# Interface edits in a minibinder against ribosomal protein bL17

The target was large ribosomal subunit protein bL17.

Target sequence: MRHGHGLRKLNRSSSHRLAMLQNMMNSLIEHEVIKTTLPKAKELRRVIEPMITLAKQDSVANRRLAFNRLRERASVTKLFNVLGPHFRLRPGGYTRILKMGFRVGDNAPMALVELVDRPGVATEENNSASAEQ

Starting binder sequence: GGDSEEQRRFLRQILKYIREMARIYEYAAKHGELSEEIKRVFIRKLEVRREIVEEIGNDPELLKLIEEVLELIKSQ

Folding the sequences together gives this model.
Amino acid sequence: MRHGHGLRKLNRSSSHRLAMLQNMMNSLIEHEVIKTTLPKAKELRRVIEPMITLAKQDSVANRRLAFNRLRERASVTKLFNVLGPHFRLRPGGYTRILKMGFRVGDNAPMALVELVDRPGVATEENNSASAEQ
Amino acid sequence: GGDSEEQRRFLRQILKYIREMARIYEYAAKHGELSEEIKRVFIRKLEVRREIVEEIGNDPELLKLIEEVLELIKSQ
């Protein structure tokens, strides 16, 4: 049932979608886990993974690109100082999406989006000679 | 139907994650890689999962396991 057309007709709401994605990216960077709908989770993955890849090369130009998209200095700082270095050895796949079923009320498909555990903590295989342990 | 099967699949994914988290926590603790920032992230990920399991309902054993792992991490 559609009540409360507080939102405008969406045909001109690309800026609203960009703002929503920006907010979700900032939340994911800060908290490393968020809950959202499944379609939004997939969109978030599409935009956050290039941001993490960008952060592997720390330069003024790349920080400026990230700020233009995130608009939050704290997020850019964490992205480049923490997340980029921590995912440096991982070629991609920095996010995990867990399907959670459907939300009561509007029956929206829900998902958990999170950054995978950092390479130094995750079960990255040791390439030392004593791997038999 | 579908809710039950999807619910069981979701809860199994959560259980697998909690087991993996426990392993990662033990590894990080053994190797001195367990910073307060890492603990905070683990706690947040577990708390979000607890909330989701509560919203779905009907798995008190999984909730108890999540709470046990949370207590383990917070007591360190």

Every structure described here, like every gain, loss or neutral result, was estimated by computation rather than measured.

## The binder's two helices and their connecting loop

The first candidate, V41->L in the binder's second helix, came out behind the starting design in the prediction. V41 had rested against target E32, whereas the leucine variant could not be placed on the target with confidence. The longer side chain may have fitted poorly there. The starting design remained the reference, the best design so far and the basis for the next edit.

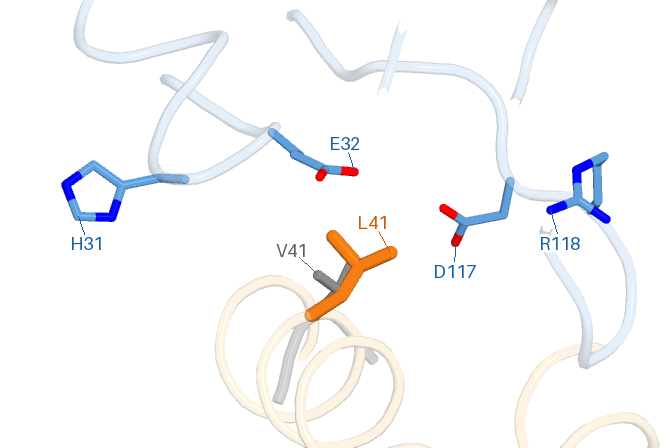
Binder edit V41->L, with the old side chain in gray, the new one in orange, and target H31, E32, D117 and R118 in blue. These views use one predicted model apiece and draw its polar contacts as dashes; the discussion ignores those that don't recur across predictions.

K45->S, one turn along the same helix, fell far behind the reference. The lysine had lain against target E32, V33 and E114, donated a hydrogen bond to the backbone of L115 and formed a salt bridge with D117. No reliable binding mode emerged with serine, which was probably too short to reach these partners and lacked the charge to pair with an aspartate.

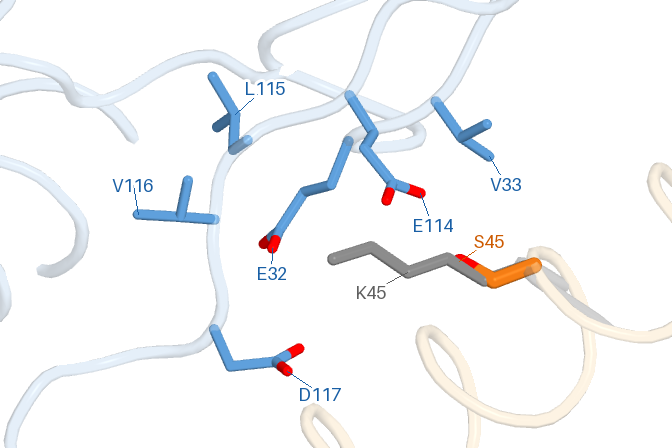
Binder edit K45->S beside target E32, V33, E114, L115 and D117.

In the first helix, F10->Y also left the design far behind in the prediction. F10 had contacted target K99 and M100, and adding a hydroxyl to its ring left the arrangement of the complex uncertain. One possible reason was that the rigid ring could not turn this extra group away from the target.

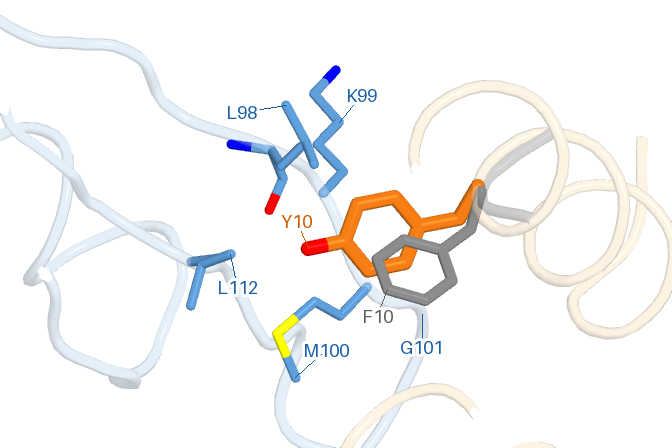
Binder edit F10->Y near target L98, K99, M100 and G101.

The loop edit E33->R came out behind. Binder E33 had only grazed target G120, and the arginine variant yielded no dependable complex. So marginal a contact did not explain the loss.

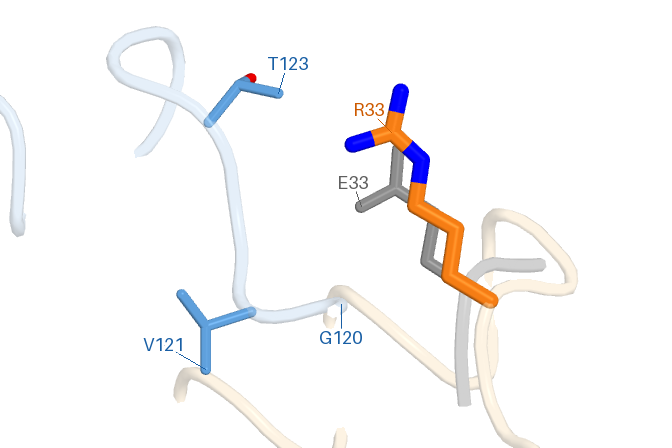
Binder edit E33->R with target G120, V121 and T123.

With L11->H in the first helix, the candidate came out ahead in the prediction and became the reference. Neither residue touched the target consistently, but the binder shifted position. Its E6 now met target F102, its E20 formed a salt bridge with target R96, and its V41 reached target R118, while V41 and K45 both left target E32. The benefit therefore appeared to be indirect.

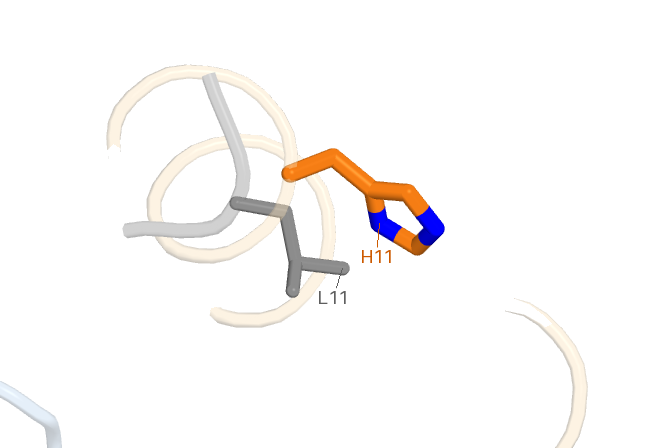
Binder edit L11->H, with no target residue near enough to be drawn.

## Both ends of the second helix

I52->E put the candidate far behind the new reference. The isoleucine had sat against target K35, M100 and L112, and with glutamate the binder found no convincing position. Methionine, leucine and the hydrocarbon stem of lysine offer a largely nonpolar surface, against which a carboxylate was probably costly to bury.

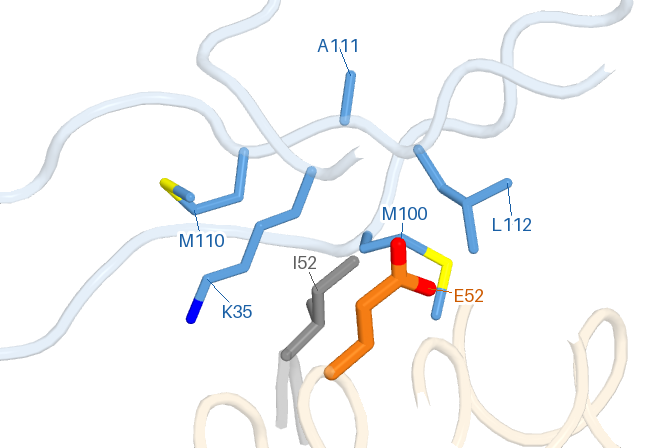
Binder edit I52->E among target K35, M100, M110 and L112.

The opposite exchange nearby, E55->I, likewise finished far behind. Binder E55 had made a salt bridge with target K35 and a backbone-to-backbone hydrogen bond with target V104. The variant could not be modelled confidently in complex. Because isoleucine retains the same backbone groups, loss of the charge was the likelier cause.

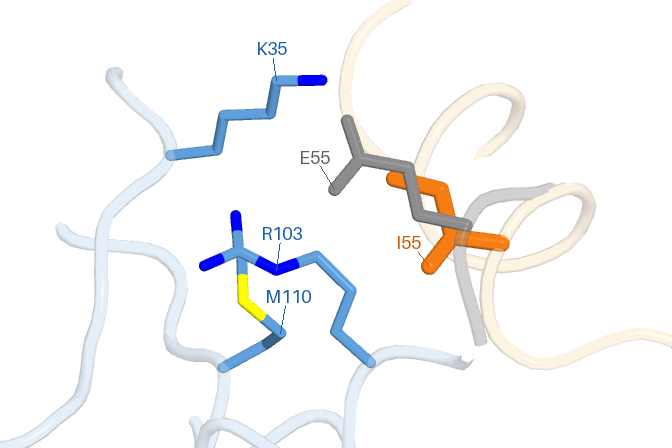
Binder edit E55->I with target K35, R103 and M110.

The prediction placed the double edit E37->F/I38->W behind the reference. F37 contacted target V82, replacing a glutamate that had been close to the like charge of target E32. W38 reached target H86 and P119, whereas I38 had lacked a steady partner. Elsewhere, binder K45 exchanged its salt bridge with target E114 for one with D117, binder R44 lost its hydrogen bond to target H31, and binder V41 left target R118. The added aromatic packing apparently did not repay these disturbances, although neither edit was tested alone.

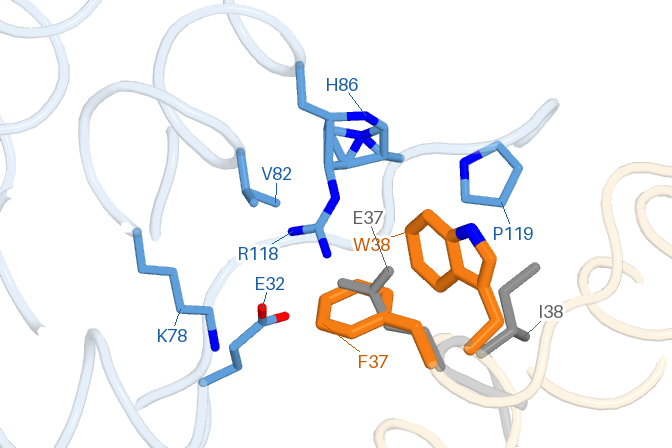
Binder edits E37->F/I38->W with target E32, V82, H86 and P119.

## Charged positions facing the target's strands

E20->R, in the first helix, moved the design ahead in the prediction and was carried forward. It replaced a salt bridge to target R96 with two neighbouring positive charges, which would ordinarily be unfavorable. However, binder I38, V41 and F42 all gained contact with target P119, as V41 left R118. That packing may have outweighed the repulsion, since the contacts of position 20 itself did not account for the gain.

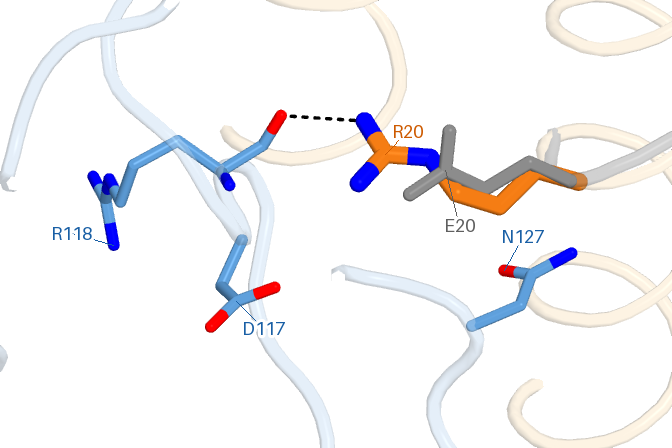
Binder edit E20->R with target D117, R118 and N127.

R49->Y, in the second helix, came out about level with this reference and was not retained. The arginine had touched target L112 and formed a salt bridge with E114, and tyrosine kept both partners, engaging E114 through packing and a hydrogen bond. The binder shifted, bringing its F10 and Y17 onto target L98 and its Y17 onto R96, but giving up the packing on target P119. These changes may have offset one another.

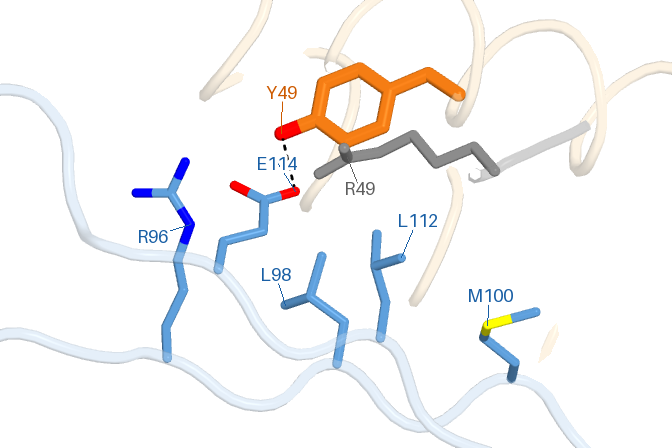
Binder edit R49->Y facing target R96, L98, L112 and E114.

Shortening the acid near the end of that helix, E55->D, made little difference to the prediction, so E55 stayed. Aspartate preserved the salt bridge with target K35, the packing on R103 and the backbone hydrogen bond with V104, though not the salt bridge with R103 or the packing on K35. Binder R20 gained a salt bridge with target D117, and binder R44 lost its hydrogen bond to target H31. Read alongside E55->I, this suggested that charge mattered more than length here.

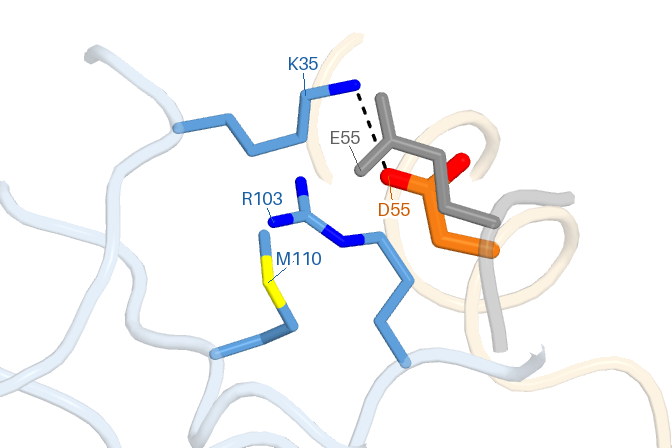
Binder edit E55->D beside target K35, R103 and M110.

## Along the first helix and into the loop

The candidate carrying L15->N fell behind. Neither side chain made lasting contact with the target, yet binder I38, V41 and F42 all lost target P119, while binder V41 regained target E32 and binder K45 paired with target D117. Asparagine favors helices less than leucine does and may have unsettled the binder's own fold.

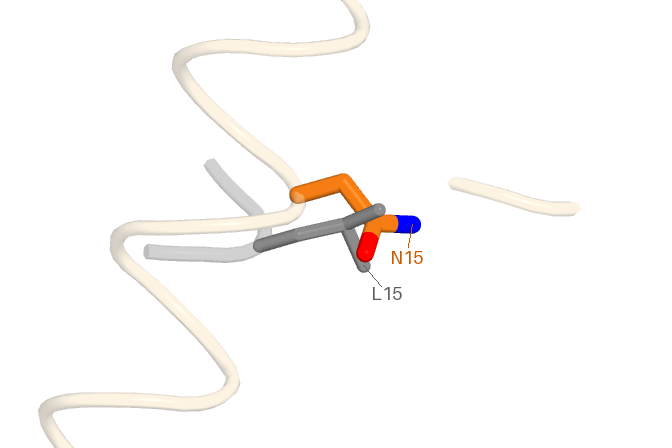
Binder edit L15->N, with no target residue within drawing distance.

Made together, F10->E/G32->E came out far ahead in the prediction, and both edits entered the reference. Where F10 had leaned on target M100, E10 lay along target K99 and G101 and accepted a hydrogen bond from the G101 backbone. Unlike a rigid tyrosine ring, a flexible glutamate might readily orient its polar end toward such a partner. In the loop, the binder's new E32 touched target V121, whereas glycine had had no stable contact.

The binder also moved. Its Q7 met target F102 and hydrogen-bonded to that residue's backbone, and its I14 reached target L98. Meanwhile binder I24 left target V121, and binder I38 and V41 left target P119. The gain could not be assigned to either edit individually.

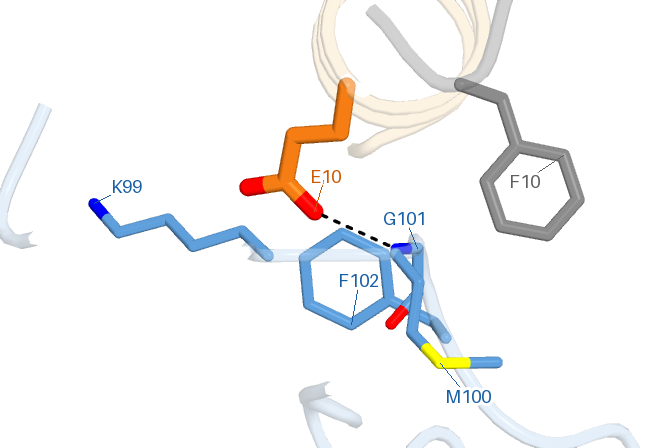
Binder edit F10->E alongside target K99, M100, G101 and F102.

M21->K took the design ahead again and was kept. The methionine had merely brushed target D117, but lysine formed salt bridges with both D117 and E125. Binder E37 also gained a salt bridge with target K78. A long, positively charged side chain seemed well matched to this acidic part of the target's loop.

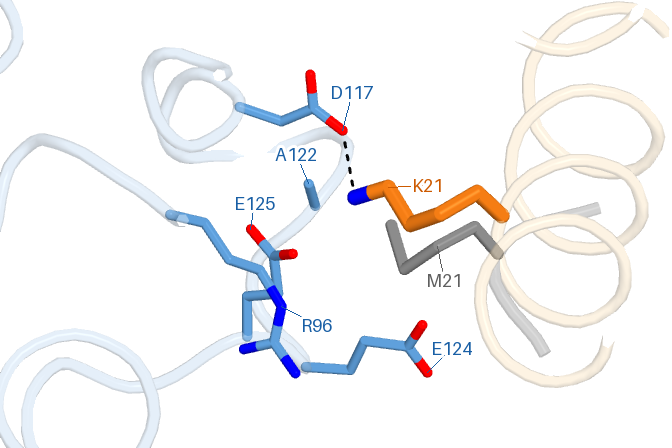
Binder edit M21->K with target R96, D117, E124 and E125.

## The middle of the second helix and position 10

R49->K left the prediction essentially unchanged, and the reference kept its arginine. Both residues formed a salt bridge with target E114, and in the variant binder K45 paired with E114 as well. Together with the tyrosine result, this implied that several side chains able to bond with that glutamate were acceptable.

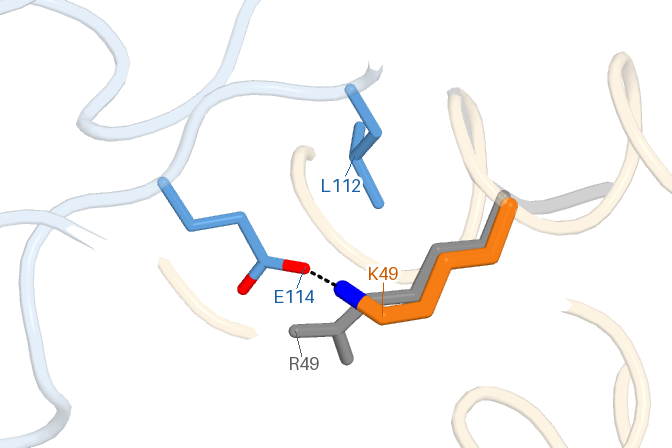
Binder edit R49->K next to target L112 and E114.

The pair E10->Q/K45->M ended far behind the reference. Binder E10 had held target K99 and G101, while binder K45 had contacted target E32 and V33 and bonded to D117 and the L115 backbone. The variant gave no trustworthy complex. Glutamine can still accept a hydrogen bond, whereas methionine cannot replace lysine's charged amino group. This and the earlier K45->S result made position 45 the stronger suspect, but a contribution from E10->Q could not be excluded.

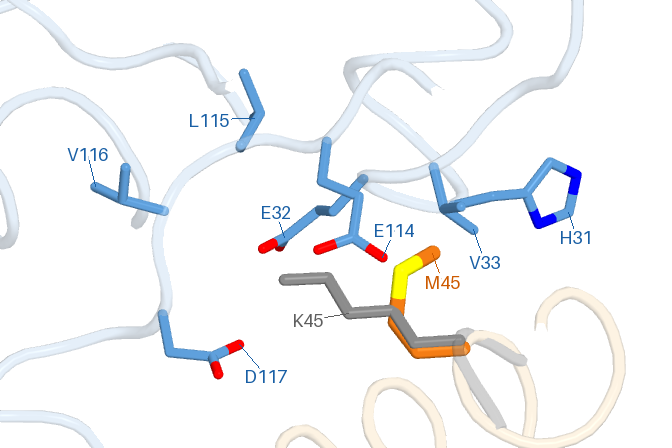
Binder edit K45->M amid target E32, V33, E114, L115 and D117.

## The interface as a whole

The best design overall was the reference established by M21->K. It carried F10->E/L11->H/E20->R/M21->K/G32->E and came out far ahead of the starting design, with a confidently predicted interface.

Final binder sequence: GGDSEEQRREHRQILKYIRRKARIYEYAAKHEELSEEIKRVFIRKLEVRREIVEEIGNDPELLKLIEEVLELIKSQ

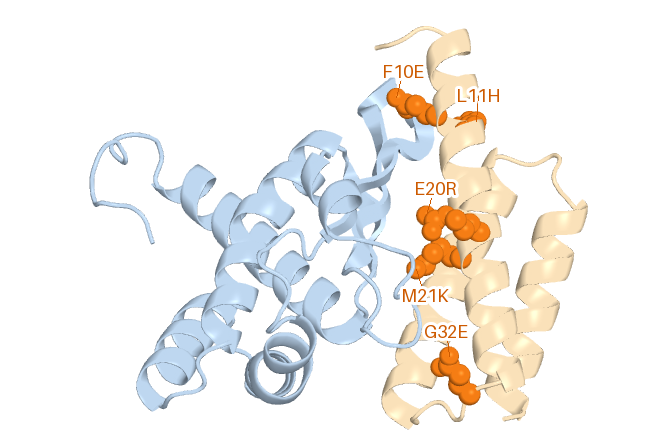
The whole final complex, with the target in pale blue, the binder in pale orange and the side chains that differ from the start as orange spheres.

On the binder's second helix, the predictions favored lysine at 45 for target D117 and the L115 backbone, a hydrophobic residue at 52 for target M100 and L112, and an acid of either length at 55 for target K35. Position 49, opposite target E114, tolerated arginine, lysine or tyrosine. On the first helix, they favored lysine at 21 for target D117 and E125. Glutamate at 10, bonded to the target's G101 backbone, was favored in combination with glutamate at loop position 32. Binder H11 and R20 appeared to help indirectly, so their value may be specific to this scaffold.

The predictions argued most strongly against serine at binder position 45, an acid at 52, isoleucine in place of the acid at 55, tyrosine at 10, and the combination E10->Q/K45->M. Leucine at 41, paired aromatics at 37 and 38, arginine at 33 and asparagine at 15 were also disfavored.